Scientist: The target is a VRR-NUC domain-containing protein, and we start from a 71-residue minibinder with two helices.

Target: MTEKQLQRKVIKYLKSLPNTWFFKVWGGGYQRAGIPDLICCINGIFIAIELKGDNGKPTELQKMNIKNINDAGGIGVILYPKGFKEFKKLVGEVKRCNIPTAGWSVLKNASFSSILDTSKD

Starting binder: GIIEEFQYMLYMHLMQISKLRKRLFELAEEKEANPKDAKKIDKKIDKVFAELAQTINDFKATNRAEKKATQ

The two are predicted to dock like this:
Amino acid sequence: MTEKQLQRKVIKYLKSLPNTWFFKVWGGGYQRAGIPDLICCINGIFIAIELKGDNGKPTELQKMNIKNINDAGGIGVILYPKGFKEFKKLVGEVKRCNIPTAGWSVLKNASFSSILDTSKD
Amino acid sequence: GIIEEFQYMLYMHLMQISKLRKRLFELAEEKEANPKDAKKIDKKIDKVFAELAQTINDFKATNRAEKKATQ
């Protein structure tokens, strides 16, 4: 499976999800180096996806950016076609995310779902 | 181009929001483990929450600006 075929499959899946905001990073003539292909907020959780076809390899900069996202408390994924099933399982777990009560009560009015509702502006 | 600049800003806002959210969870755990320090920890929580609220507002503003620029 090519990277483009995987991208299409992943975007179709993301479009089917509630409480999901995402964009595909444009690879114009100048792009911030190593930023993942898909930038998502799913049920208020930051998820970044570096897509690879069956024979693709991430660059060191791509790996570093994924690591930085994970270190920041987001979810960075390097996604191959064989990993798509496990990626869907991960998203299912994110949709069921249960955040600790004391910290979460402080965050309720600042949830990522309120970020995604730009119609209120 | 202008689209890439907005995308980079949105990416950076999401990174910061994630960091601040993670910090709030860490502070909530610290408060539970150290009830004698609750006032000090609550002060830190208030500061992080204010920064989180500002970053969310920046994300909304950037998203609105991108939509205007692409009309």

Where is the site?

Colleague: It spans the target's strand residues Trp21, Phe23 and Phe46, a helix carrying Ile69 and Ala72, and nearby loops. All structures and outcomes here are computed, not measured, so real binding may differ.

Scientist: Round one is A28L/K60E. Binder Ala28 rests on target Ala102, and binder Lys60 grazes Ser114 and Ile115. Is that favourable for binding?

Colleague: It looks neutral in the prediction. The binder shifts, its Leu28 meeting target Leu116 and its Glu60 forming a salt bridge with Lys108. Gains and losses elsewhere may cancel. The start remains our baseline, the best design so far.

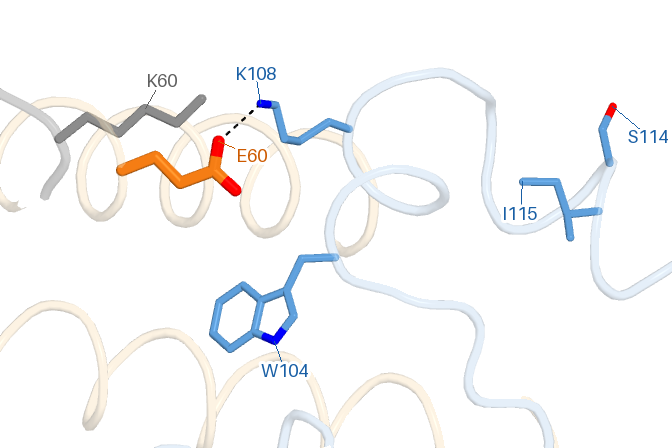
K60E near target Trp104, Lys108, Ser114 and Ile115, with the old side chain gray, the new orange and target residues blue. In every panel, a dashed line is a polar contact in that particular model; the text counts only contacts that most of the models share.

Scientist: What does F49L/N63D do to the complex? In the second helix, Phe49 contacts target Val106, and Asn63 brushes target Trp21 and Thr118.

Colleague: It is predicted to strengthen it, and both changes enter the baseline. Leu49 only skims target Ala110, while Asp63 packs against and hydrogen-bonds to target Trp21. That bond may help, but neither change is tested alone.

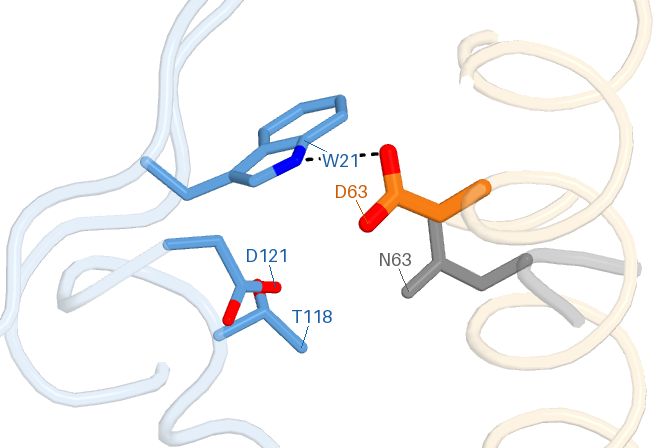
N63D beside target Trp21, Thr118 and Asp121.

Scientist: Does M15W/E32L/I45M raise binding? Met15 nestles among target Phe46, Asn68, Ile69 and Ala72, Glu32 grazes target Ala102, and Ile45 contacts target Val106.

Colleague: No, predicted binding drops sharply, with no reliable placement of the binder. Tryptophan may be too bulky for the space that flexible methionine fills.

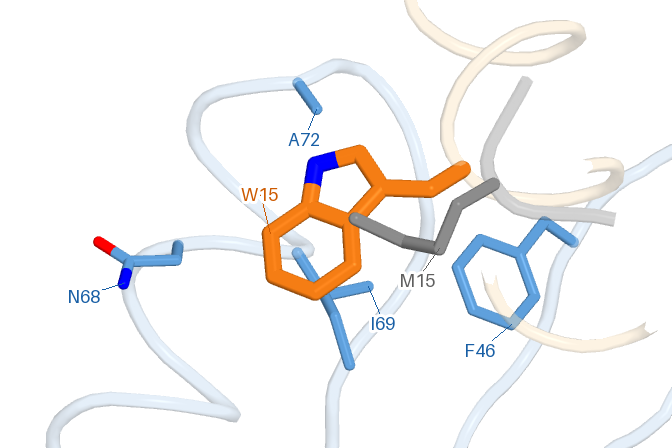
M15W among target Phe46, Asn68, Ile69 and Ala72.

Scientist: Is E5F/K67G favourable or unfavourable? Glu5 just reaches target Tyr30, and binder Lys67 has no lasting contact.

Colleague: Unfavourable, as modelled. Phe5 still only grazes Tyr30, and binder Leu14 loses target Trp21. Glycine might loosen the helix while the new ring gains little burial.

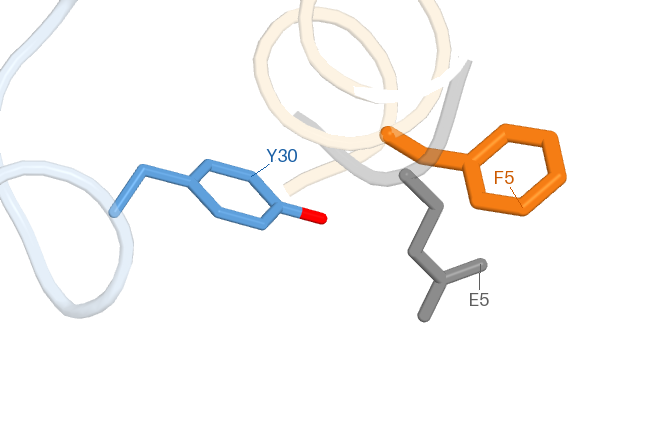
E5F beside target Tyr30.

Scientist: How does D63N/A65K affect the complex's strength? Asp63 bonds to target Trp21, while binder Ala65 makes no steady contact.

Colleague: Nothing notable is predicted, so the baseline stays. Asn63 keeps the bond and Lys65 stays free, while binder Gln7 and Tyr11 gain target Val25 and Pro36, respectively. The bond apparently needs no negative charge.

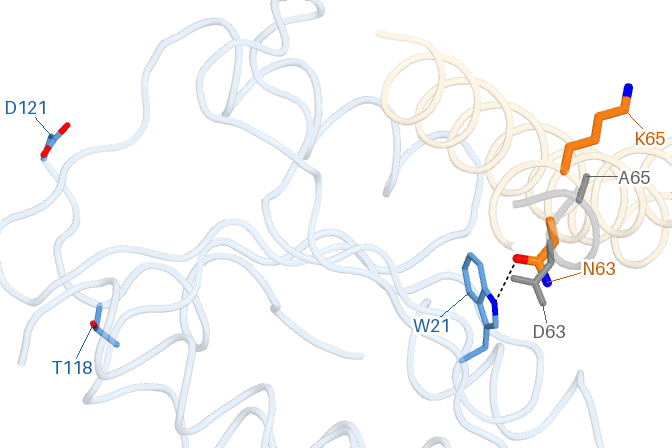
D63N/A65K with target Trp21, Thr118 and Asp121.

Scientist: Does E5K/M15L/A50R improve binding? Glu5 brushes target Tyr30, Met15 fills the pocket by target Phe46, and binder Ala50 has no regular partner.

Colleague: It doesn't; computed binding falls. The binder shifts, and its Leu15 keeps target Phe46, Ile69 and Ala72 but misses Asn68. Lys5 and Arg50 add no contacts. Branched leucine may fit less well, though the added positive charge could also matter.

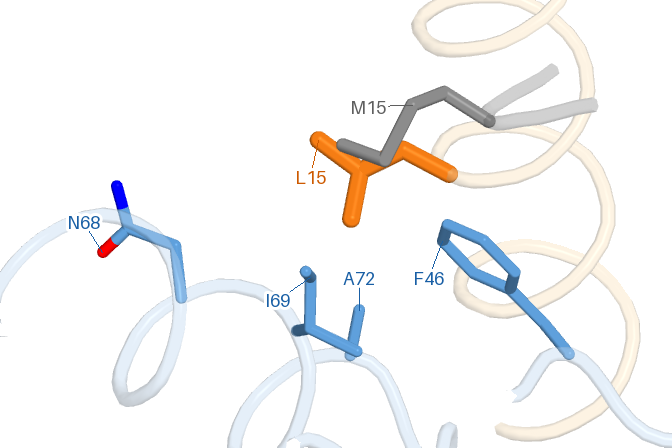
M15L among target Phe46, Asn68, Ile69 and Ala72.

Scientist: Take E4L/I17W/R21M. Glu4 lies against target Trp26 and Tyr30, with a backbone hydrogen bond to the latter. Binder Ile17 lacks a steady contact, and Arg21 bonds to target Gly44's backbone. Favourable or not?

Colleague: Strongly unfavourable in the prediction, which finds no convincing arrangement. Replacing polar side chains with hydrophobic ones may cost hydrogen bonding, such as the link to Gly44.

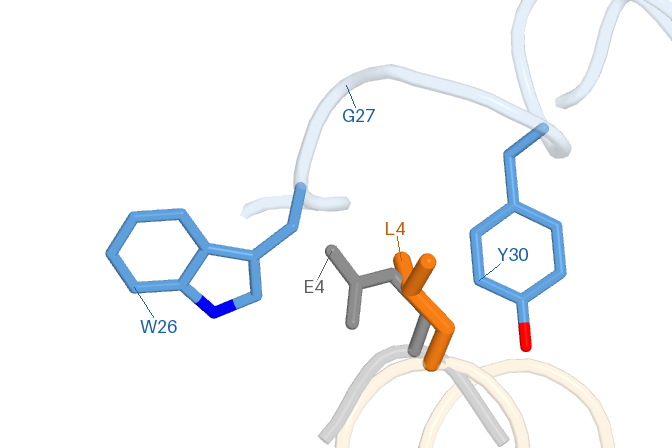
E4L near target Trp26, Gly27 and Tyr30.

Scientist: What does Q7M/K60V do to the complex? Gln7 rests on target Phe23 and hydrogen-bonds to the backbone of Lys24 and Trp26. Lys60 now touches target Thr118.

Colleague: It is expected to weaken it greatly, and the placement is uncertain. Methionine cannot reproduce the amide's bonds and valine suits helices poorly, so either could contribute.

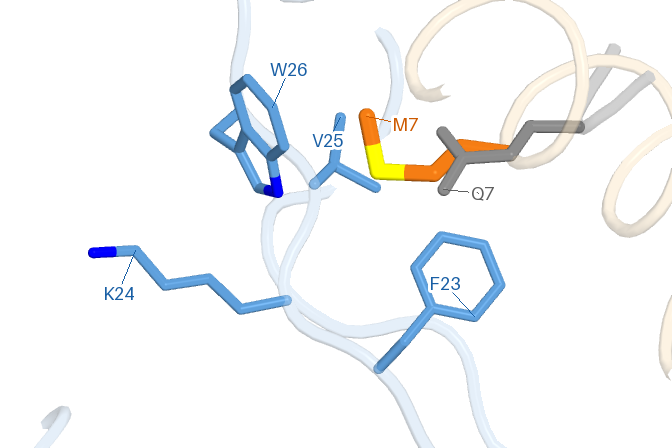
Q7M beside target Phe23, Lys24, Val25 and Trp26.

Scientist: Does S18Y/K60I raise binding? Ser18 lightly touches target Phe46, Ala72, Gly73 and Gly74, and Lys60 leans on target Thr118.

Colleague: No, modelled binding is far lower, without a dependable pose. A tyrosine ring probably lacks room so near the target backbone, although losing Lys60 is again a possible cause.

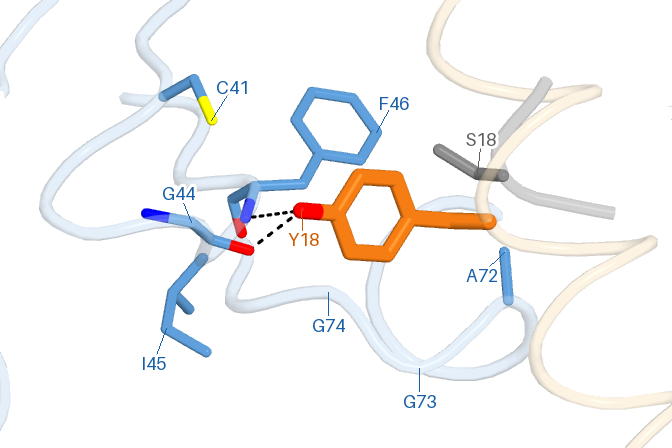
S18Y near target Phe46, Ala72, Gly73 and Gly74.

Scientist: Is F25L/D63Y favourable? Phe25 sits against target Thr101 and Leu107, and Asp63 bonds to target Trp21.

Colleague: It is predicted to be very unfavourable, and the new contacts are unresolved. Leucine offers less surface, and tyrosine may be too long to preserve the bond.

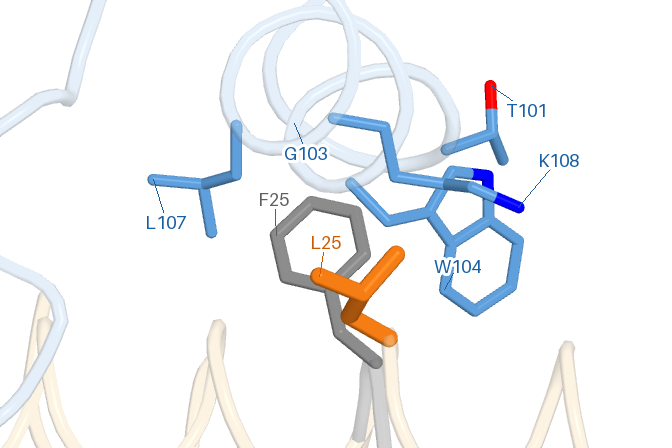
F25L near target Thr101, Trp104 and Leu107.

Scientist: What happens to the complex with A28L/F59M? Ala28 now touches target Gly103, and Phe59 lies against target Trp21.

Colleague: It weakens in the prediction, with no clear pose. A28L belonged to a neutral pair earlier, so I suspect the lost aromatic packing on Trp21.

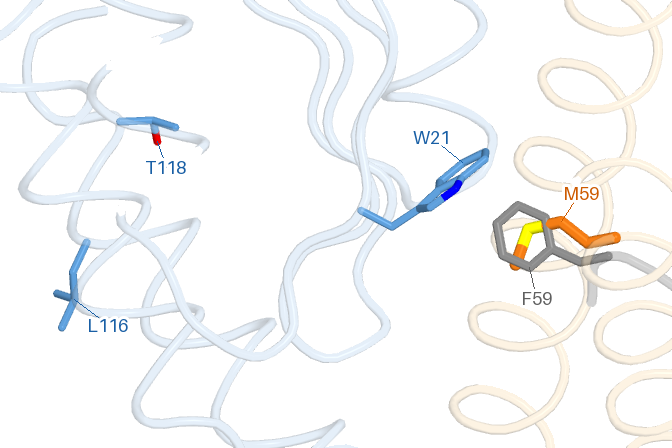
F59M beside target Trp21, Leu116 and Thr118.

Scientist: Does Q7G/K22E increase binding? Both residues hydrogen-bond to the target backbone, Gln7 at Lys24 and Trp26, and Lys22 at Asp71.

Colleague: No, expected binding falls steeply, and the binder's position is unclear. Glycine removes the bonding side chain, and glutamate may be repelled by target Asp71.

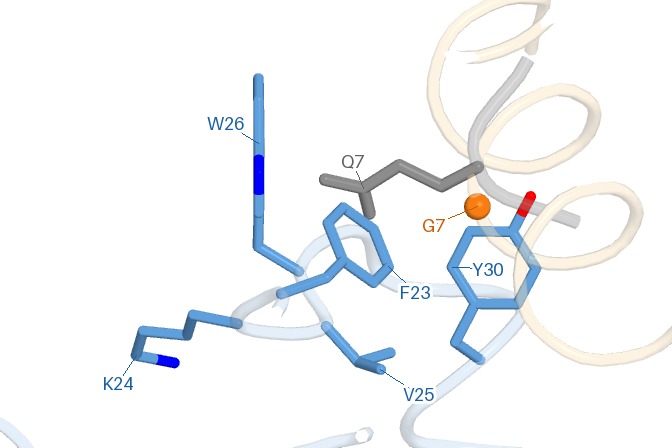
Q7G near target Phe23, Lys24, Val25 and Trp26.

Scientist: How about Y8I/E29K/D63N? Tyr8 contacts target Tyr30, Glu29 skims target Ala102, and Asp63 holds target Trp21.

Colleague: Highly unfavourable as computed, with no trustworthy arrangement. D63N was tolerated before, which points toward the lost ring or the charge reversal.

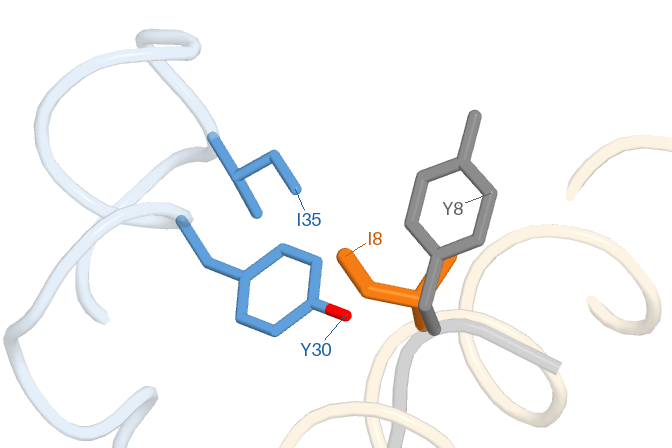
Y8I beside target Tyr30 and Ile35.

Scientist: What does M15K/E29K do to binding strength? Met15 occupies the pocket by target Phe46 and Ile69, and Glu29 grazes target Ala102.

Colleague: The modelled complex is much weaker and has no settled geometry. Burying lysine's charge is probably costly, though E29K also appears in the preceding setback.

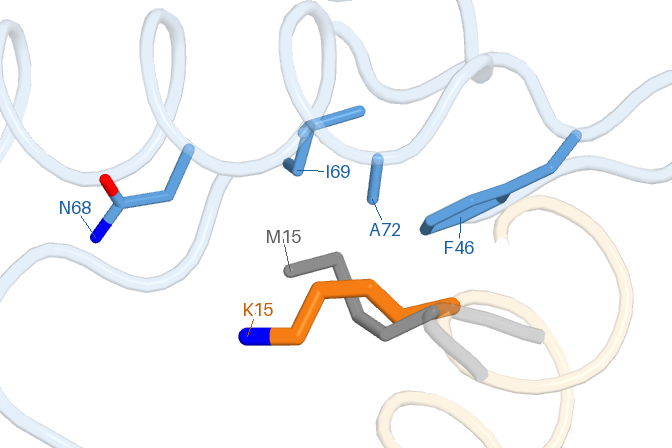
M15K among target Phe46, Asn68, Ile69 and Ala72.

Scientist: Does S18A/R21Q/E66Y raise binding? Ser18 skims the patch around target Phe46 and Gly73, Arg21 bonds to target Gly44, and binder Glu66 has no stable contact.

Colleague: It does, by a large predicted margin, and all three join the baseline. Ala18 packs against target Phe46 and Gly73, Gln21 keeps the Gly44 bond, and Tyr66 reaches target Phe23. Binder Gln7 gains target Val25, while Glu4 stops packing on target Tyr30. Better nonpolar packing plausibly explains the gain, but no single change can take the credit.

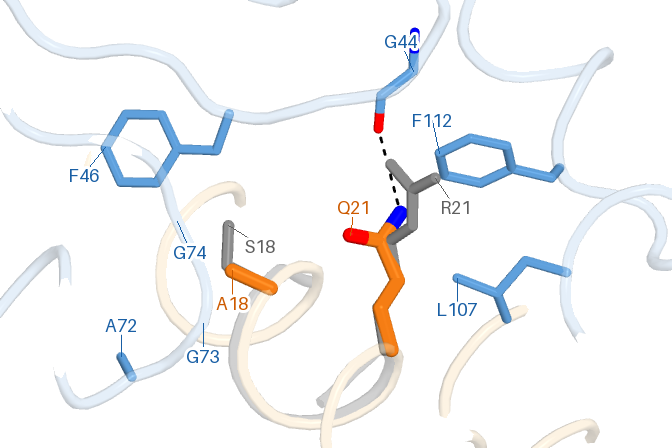
R21Q/S18A near target Gly44, Phe46 and Gly73.

Scientist: Is Q7F/Q21Y/F59I favourable? Gln7 packs along and bonds to the target stretch from Phe23 to Trp26, Gln21 bonds to target Gly44, and Phe59 contacts target Trp21.

Colleague: It is markedly unfavourable in the prediction, leaving no credible pose. The rings probably cannot replace the glutamines' bonds to the backbone, and isoleucine may cover Trp21 poorly.

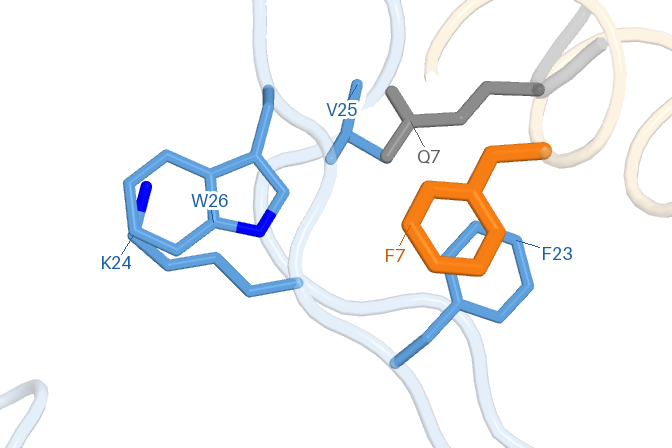
Q7F beside target Phe23, Lys24, Val25 and Trp26.

Scientist: Which design is best overall?

Colleague: The one carrying S18A/R21Q/F49L/N63D/E66Y. It is predicted to bind far better than the start, with a confidently modelled interface.

Final binder: GIIEEFQYMLYMHLMQIAKLQKRLFELAEEKEANPKDAKKIDKKIDKVLAELAQTINDFKATDRAYKKATQ

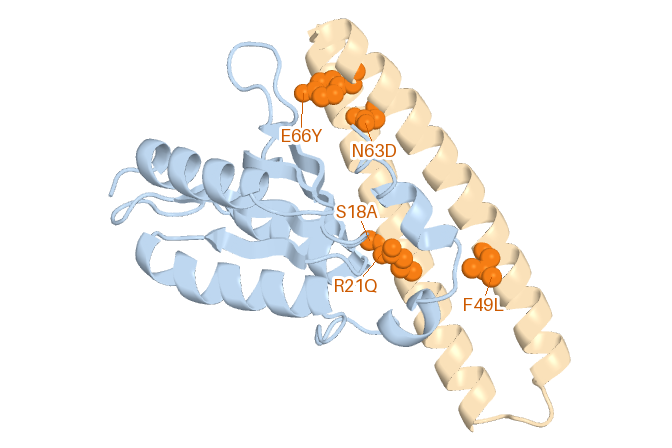
The final complex, with the target pale blue, the binder pale orange and side chains that differ from the start as orange spheres.

Scientist: So what does this target want from a binder?

Colleague: The predictions favour a hydrophobic face on the first helix, where Leu10, Tyr11, Leu14, flexible Met15 and small Ala18 cover target Trp21, Phe23, Phe46 and Ile69. Around it, they favour polar side chains that bond to the target backbone, namely Gln7, Gln21 and Lys22. On the second helix, aromatic Phe59 and Tyr66 meet target Trp21 and Phe23, and either aspartate or asparagine at binder position 63 bonds to Trp21.

They argue against replacing binder Gln7, putting bulk, branching or charge at 15, crowding 18, or removing the ring at 59. Those changes all come bundled with others, so each warning is an inference.